# Designing a minibinder for an XRE-family regulator

The target is an XRE-family DNA-binding transcriptional regulator from Saccharopolyspora.

Target sequence: MYPSLPKLHWNLRMVAAQRGVWKSVTLQNMLAARGHRYSAGKMSALWNGKFQTIKPDDLAALCVTLNCEIGELLSFEPAQTVEPGTRLSLGTTTRETQELSE

Starting binder: SSSDDDDDLEEFLEMLDVYLERIEAVAESDPEARKRLARKAVQYALLYVKDNGSPEKVKKALQYLKKRWAGQEPVQRVLDKMLRRVDELA

Backbone model:
Amino acid sequence: MYPSLPKLHWNLRMVAAQRGVWKSVTLQNMLAARGHRYSAGKMSALWNGKFQTIKPDDLAALCVTLNCEIGELLSFEPAQTVEPGTRLSLGTTTRETQELSE
Amino acid sequence: SSSDDDDDLEEFLEMLDVYLERIEAVAESDPEARKRLARKAVQYALLYVKDNGSPEKVKKALQYLKKRWAGQEPVQRVLDKMLRRVDELA
Repeated sequence: MYPSLPKLHWNLRMVAAQRGVWKSVTLQNMLAARGHRYSAGKMSALWNGKFQTIKPDDLAALCVTLNCEIGELLSFEPAQTVEPGTRLSLGTTTRETQELSE
Repeated sequence: SSSDDDDDLEEFLEMLDVYLERIEAVAESDPEARKRLARKAVQYALLYVKDNGSPEKVKKALQYLKKRWAGQEPVQRVLDKMLRRVDELA
């Protein structure tokens, strides 16, 4: 059994592209127009996914500004069954999401 | 076209490269993830062509990526699909 850890993907540039936004400065201006001011450095980190942490308020500002859901900004490519202590007992077993419900 | 157009293409290539890395990482272990990521990568390329009107530039960039990812069969398949879909838009 190979160890495969979950990968959290940051999809801001895809969500922005879906709204016709192809440049970081464009999004920065859109955010500023709604009162959400970010330094150039912070904006670059968000645009390129080079942050170690992200604030809930940052997620909310992006969602309002781009008219998207949080689940569009983040996706998850997991290796689900690593160990019992994952607290992900809410896995696919009881909700009948067993890959057939697509 | 301006130097801004060239910067857009470089950012486009960087983001495609990110998707290709994601696809390669799951190519053998998770076919459903590979398919989801491939669909998003193709969508991203088609959106770029539609919004920026540069199918020739995008095709050239995709050929560059095919050389860069030589030997990576799942990635080659996605790039070939992108090339086909971009040709259909042009």

All structures and binding outcomes here are computed predictions, not measurements.

## Around target W22, and beyond the contact surface

Problem: The first mutant changes binder L to I at position 47 and Y to F at position 48. Both original residues lie against target W22, and L47 also meets target Q18. Would dropping this mutant mean missing a better binder?

Solution: No, predicted binding declines. Both positions still meet target W22, I47 trades target Q18 for A17, and binder L37 reaches target H9. Either isoleucine's different branching or the missing tyrosine hydroxyl could be responsible.

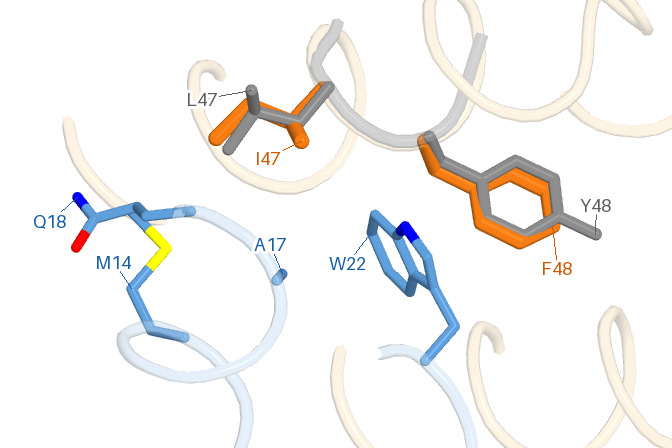
L to I at position 47 and Y to F at position 48, with old side chains gray, new ones orange, and target M14, A17, Q18 and W22 blue. In every panel, a dashed line is a polar contact in that particular model; only those that persist from model to model count as bonds in the text.

Problem: Binder D8 forms a salt bridge with target K23, while Y44 covers target M14, A17 and W22. Would D to N at position 8 with Y to N at position 44 help or hurt?

Solution: Hurt, and badly, in the prediction. The binder shifts, N8 meets target W22 instead of pairing with K23, and N44 loses target A17. Removing a charge and a large hydrophobic surface plausibly weakens two neighboring anchors.

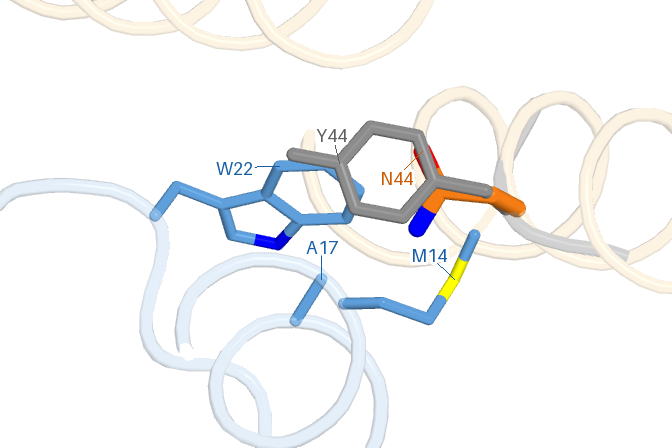
Y to N at position 44 near target M14, A17 and W22, with the old binder overlaid on the new pose.

Problem: Take P to D at position 31, K to I at position 35 and R to K at position 77, all sites without lasting target contact. Is a colleague right to expect poorer binding?

Solution: No, predicted binding is stronger, and this mutant becomes the running best. The new residues make no lasting target contact either, so contacts do not explain the gain.

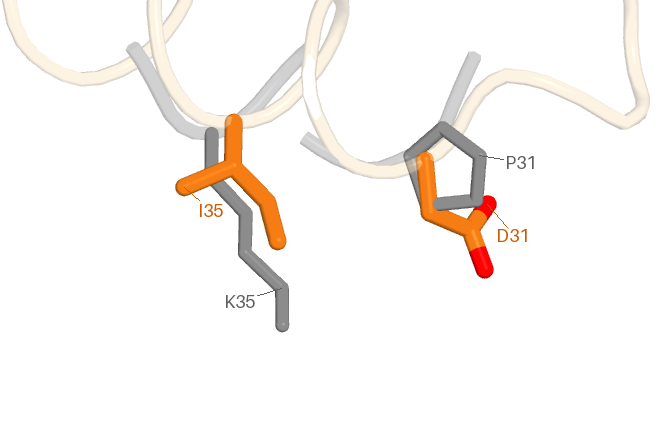
P to D at position 31 and K to I at position 35, with no target residue close enough to draw.

## The patch around target M14 and W22

Problem: Binder F12 grazes target R13, and Y44 covers target M14, A17 and W22. Binder R22 rests on target H9 and hydrogen-bonds to target N11 and the W10 backbone. What would you expect from F to W at position 12, R to N at position 22 and Y to L at position 44?

Solution: Expect much weaker binding, with no reliable placement on the target. Asparagine is probably too short to reproduce arginine's hydrogen bonds, though any of the three mutations could contribute.

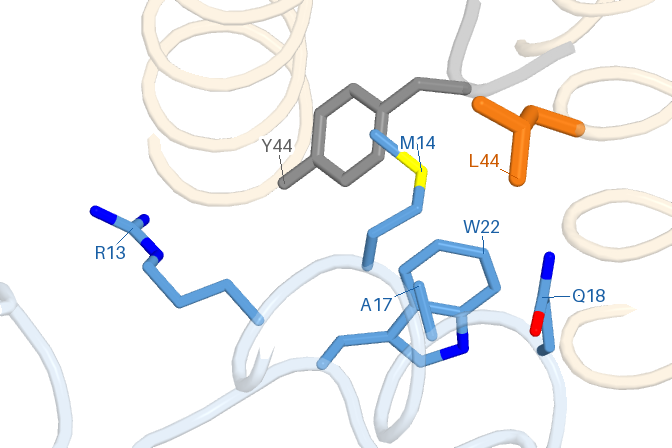
Y to L at position 44 beside target R13, M14, A17, Q18 and W22.

Problem: Now Y to L at position 44, facing target M14, A17 and W22, accompanies S to K at position 29, a loop site without lasting contact. Would discarding this pair sacrifice a better binder?

Solution: No, predicted binding falls sharply. L44 keeps target M14 and W22 but loses A17, while binder E14 gains target R13 and binder M15 gains target W22. Leucine may underfill the patch in this setting, but the added lysine cannot be excluded.

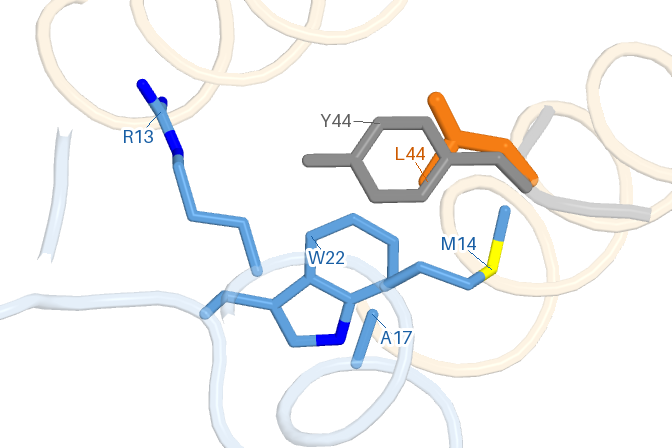
Y to L at position 44 facing target R13, M14, A17 and W22.

Problem: Binder D30 brushes target P78, and Y48 leans on target W22. Would D to N at position 30 with Y to F at position 48 help or hurt?

Solution: Hurt, according to the model. N30 brushes target T81, and F48 stays against target W22. Phenylalanine here has now featured in two losses, hinting that the hydroxyl matters, although the contacts do not show why.

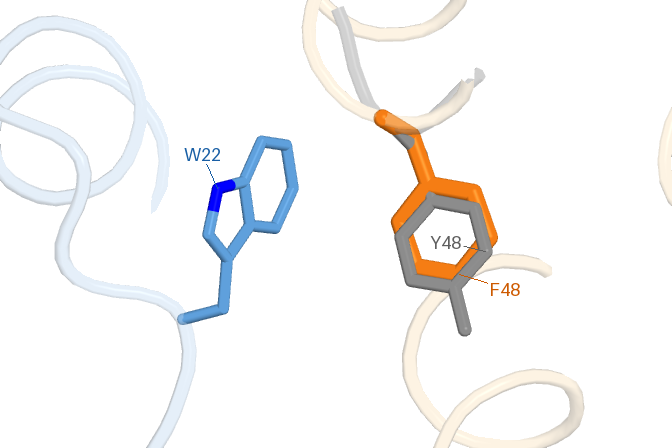
Y to F at position 48 beside target W22.

## From target R13 to E77

Problem: Binder M15 lies along target R13, and D30 brushes target P78. A colleague thinks M to R at position 15 with D to N at position 30 weakens binding. Do you agree?

Solution: The prediction agrees: binding is far poorer, and no convincing complex emerges. Arginine would put positive charge beside target R13, probably repelling a side chain that offered methionine a hydrocarbon surface.

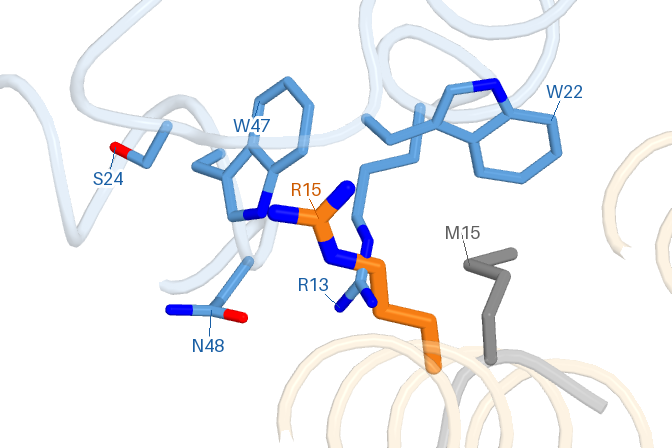
M to R at position 15, overlaid on the earlier pose, near target R13, W22 and W47.

Problem: Binder E11 holds target R13 through a salt bridge and a backbone hydrogen bond, while D51 touches and hydrogen-bonds to target W22. What should follow from E to K at position 11 and D to E at position 51?

Solution: Expect far weaker binding. The binder moves, K11 keeps only the backbone bond, and E51 touches target W22 without hydrogen-bonding. Charge reversal likely repels target R13, and the longer acid may be poorly aligned with the tryptophan's ring NH.

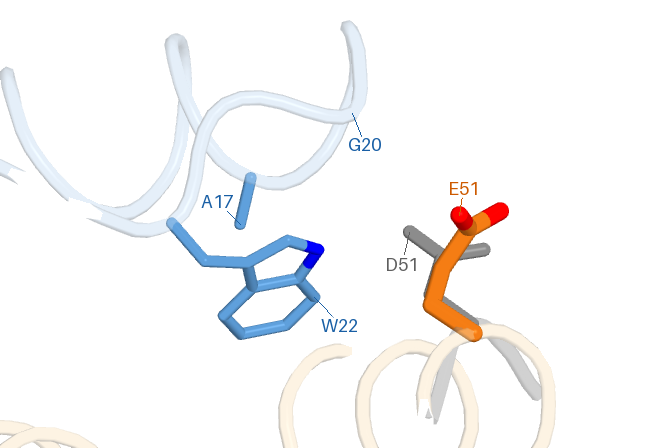
D to E at position 51 near target A17, G20 and W22.

Problem: On helix 2, binder L37 skims target H9 and E77, and K40 skims target N11, M14 and S75. Would skipping L to I at position 37 with K to R at position 40 overlook an improvement?

Solution: No, computed binding drops steeply. The new residues still make only light contacts, but the pose changes. Despite new salt bridges elsewhere, binder D8 loses its bridge to target K23, and R22 its bond to the target W10 backbone. Even conservative mutations can apparently unseat distant contacts.

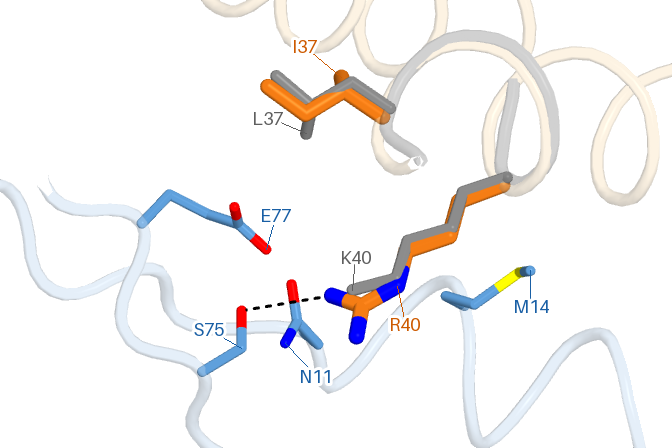
K to R at position 40 and L to I at position 37 near target N11, M14, S75 and E77, with the old binder overlaid on the new pose.

Problem: Binder D8 pairs with target K23, M15 rests on target R13, and A33 grazes target E77 and P78. Would D to E at position 8, M to E at position 15 and A to M at position 33 help or hurt?

Solution: They are predicted to hurt greatly, leaving no dependable pose. Glutamate might seem a natural partner for target R13, but both charges at position 15 have now accompanied large losses. The site may prefer a nonpolar residue, though neither mutant isolates it.

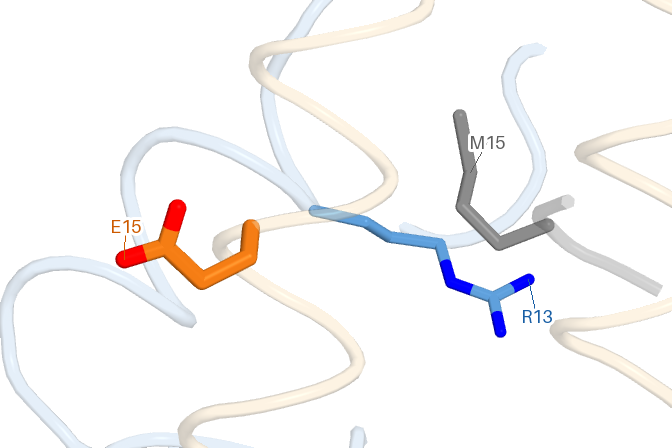
M to E at position 15, overlaid on the earlier pose, beside target R13.

Problem: Binder R36 pairs with target E77, Y44 covers target M14, A17 and W22, and N52 grazes that tryptophan. Is a colleague right that R to K at position 36, Y to W at position 44 and N to Y at position 52 weaken binding?

Solution: Yes, predicted binding is much worse, and the binder's placement is uncertain. Two bulkier side chains may crowd target W22, while lysine may fall short of target E77.

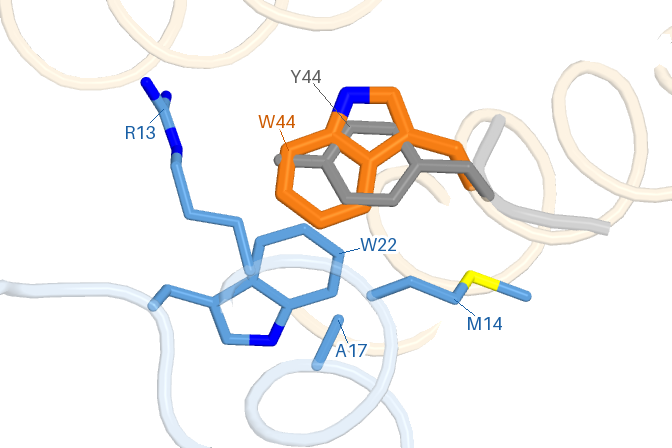
Y to W at position 44, overlaid on the earlier pose, near target R13, M14, A17 and W22.

Problem: Binder M15 meets target R13 from helix 1, and Y44 meets target M14, A17 and W22 from helix 2. What would you expect from M to L at position 15 with Y to L at position 44?

Solution: Expect stronger binding; both mutations join the running best. L15 touches target R13 and M14, and L44 touches target M14 and W22. Binder E11 gives up its salt bridge to target R13 and settles against target W22 and K23, while binder D8 also reaches that tryptophan. Since L44 previously appeared in losing mutants, its value probably depends on context, with the two leucines perhaps fitting together around target M14.

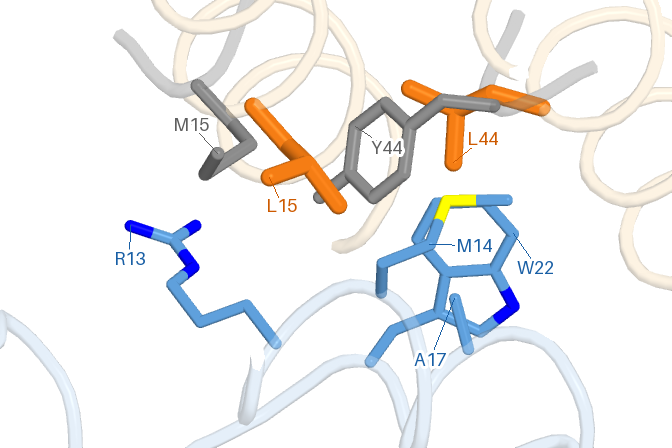
Y to L at position 44 and M to L at position 15 beside target R13, M14, A17 and W22.

## The polar rim near target W22 and K23

Problem: Binder D7 makes a backbone hydrogen bond with target K23, D51 hydrogen-bonds to target W22, and A38 has no lasting contact. Would dropping D to E at position 7, A to G at position 38 and D to Q at position 51 forfeit a better binder?

Solution: No, modelled binding is far weaker. E7 pairs with target K23, and Q51 bonds to target W22 and the A17 backbone. However, the binder shifts, losing D8's salt bridge to target K23 and E11's backbone bond to target R13. Glycine may loosen helix 2.

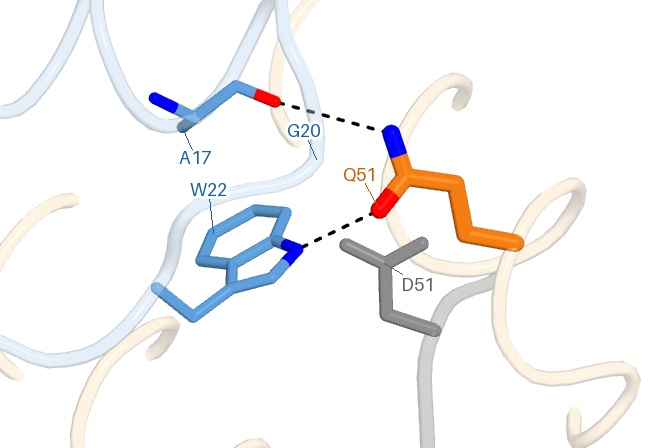
D to Q at position 51 near target A17, G20 and W22.

Problem: Binder D30 sits near the like-charged target E77, E32 has no lasting contact, and D51 bonds to target W22. Would D to N at position 30, E to A at position 32 and D to Q at position 51 help or hurt?

Solution: Neither, really: predicted binding is comparable, and the running best stays. N30 grazes target P78 and Q80, and Q51 again bonds to target W22 and A17. Binder L15 and Q43 lose target M14, perhaps offsetting those gains. Glutamine at 51 therefore seems tolerable and unlikely to explain the previous loss alone.

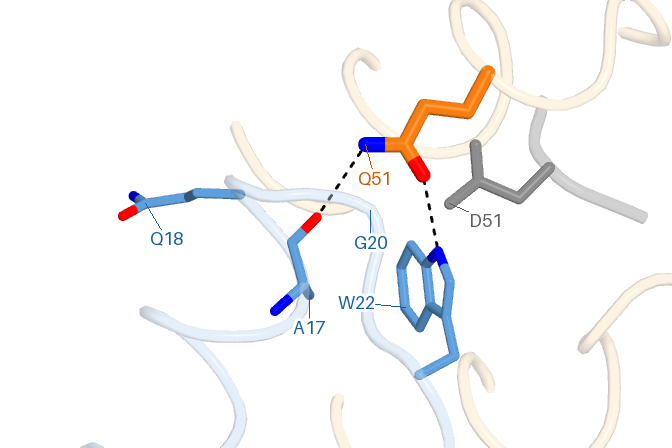
D to Q at position 51 beside target A17, Q18, G20 and W22.

Problem: Binder D8, F12 and Y48 surround target W22, and D8 also pairs with target K23. A colleague expects poorer binding from D to E at position 8, F to Y at position 12 and Y to W at position 48. Is that so?

Solution: Yes, predicted binding is much poorer. Both rings still meet target W22, but neither E8 nor binder E11 forms a salt bridge with target K23. The larger side chains may disturb that acidic cluster.

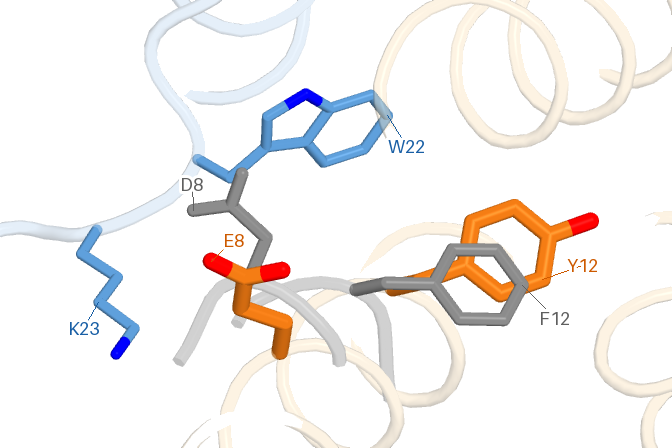
D to E at position 8 and F to Y at position 12 near target W22 and K23.

## The supporting helices and binder position 48

Problem: Binder V42 in helix 2 and K81 in helix 4 make no lasting target contact. What would you expect from V to I at position 42 with K to I at position 81?

Solution: Expect much weaker binding. Neither isoleucine engages the target, yet the pose moves, separating binder E11 from target K23 and L15 from target M14. Altered packing among the binder's own helices is a possible cause.

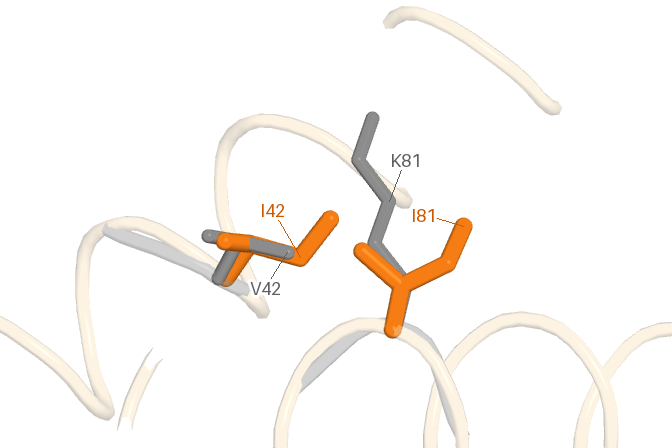
K to I at position 81 and V to I at position 42, with the old binder overlaid on the new pose and no target residue nearby.

Problem: Binder R36 now grazes target E77, Y48 rests on target W22, and K81 has no lasting contact. Would omitting R to E at position 36, Y to F at position 48 and K to I at position 81 mean missing an improvement?

Solution: No, predicted binding declines greatly. F48 keeps target W22, but E36 has no stable partner, and the shifted binder's E11 leaves target K23 for R13. Repulsion from target E77 may contribute, though both companion mutations also appeared in earlier losses.

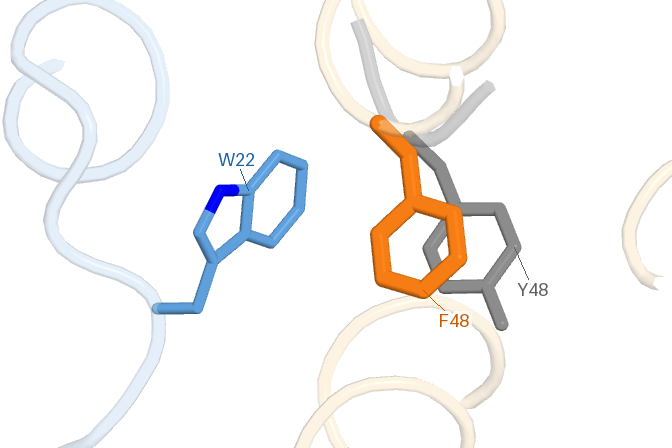
Y to F at position 48 against target W22.

Problem: Binder L13 has no lasting contact, D30 lies near target E77, and Y48 touches target W22. Would L to A at position 13, D to N at position 30 and Y to F at position 48 help or hurt?

Solution: Hurt considerably, the model predicts. A13 remains unengaged, N30 brushes target P78 and F48 keeps target W22, but binder E11 loses target W22 and K23. Alanine may leave helix 1 less well supported, adding to any cost of losing the hydroxyl.

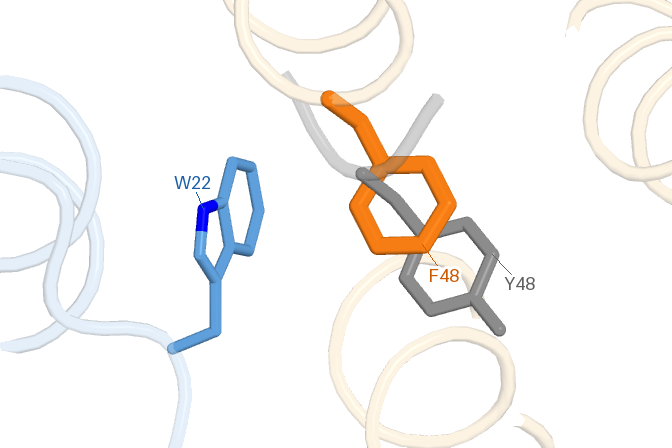
Y to F at position 48 next to target W22.

Problem: Binder A45 has no lasting contact, while Y48, a helical turn away, meets target W22. Is a colleague right that A to T at position 45 with Y to F at position 48 binds more poorly than the running best?

Solution: Yes, predicted binding is weaker. T45 makes no stable contact and F48 retains target W22, but binder D8 loses that ring and E11 switches its salt bridge from target K23 to R13. The hydroxyl is again a suspect, as is threonine's poorer fit in helices.

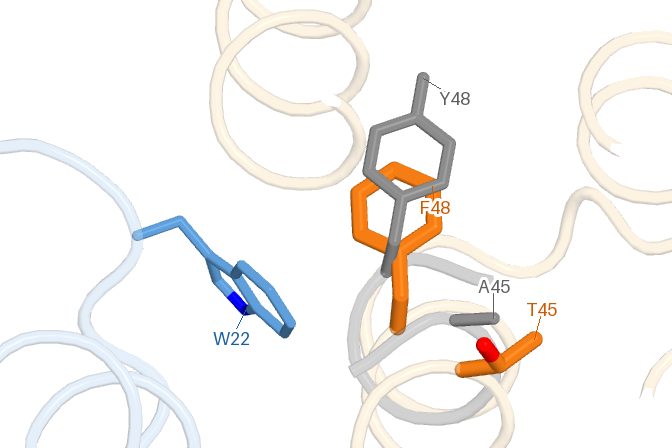
Y to F at position 48 and A to T at position 45, with target W22.

## The interface as a whole

The overall best carries P to D at position 31, K to I at position 35, R to K at position 77, M to L at position 15 and Y to L at position 44. It is predicted to bind far better than the start, with a confidently modelled interface.

Final binder: SSSDDDDDLEEFLELLDVYLERIEAVAESDDEARIRLARKAVQLALLYVKDNGSPEKVKKALQYLKKRWAGQEPVQKVLDKMLRRVDELA

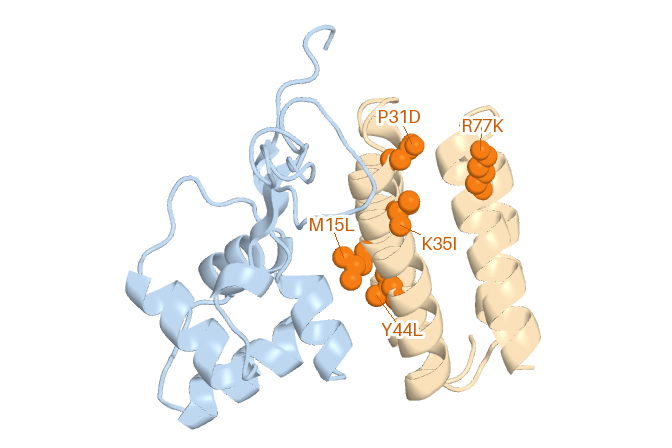
The final complex, with the target pale blue, the binder pale orange and the side chains that differ from the start as orange spheres.

Because mutations always came in groups, preferences at single positions are inferences. The predictions favor a compact hydrophobic cover over target M14 and W22: binder leucines at 15 and 44 together, supported by F12, Y19, K40, Q43, L47 and Y48. Tyrosine is the safer choice at 48, since every mutant replacing it fared worse.

Around that center, they favor acidic binder residues at 8 and 11 for target K23 and at 14 for target R13. Binder position 22 suits a long hydrogen-bond donor, arginine, reaching target H9, W10 and N11. Position 51 suits an acceptor for target W22, either aspartate or apparently glutamine.

The predictions argue against charge at binder position 15, charge reversal at 11 or 36, and asparagine or tryptophan at 44. They also favor caution with the supporting helices, where mutations that make no lasting target contact can still improve or undermine the modelled interface.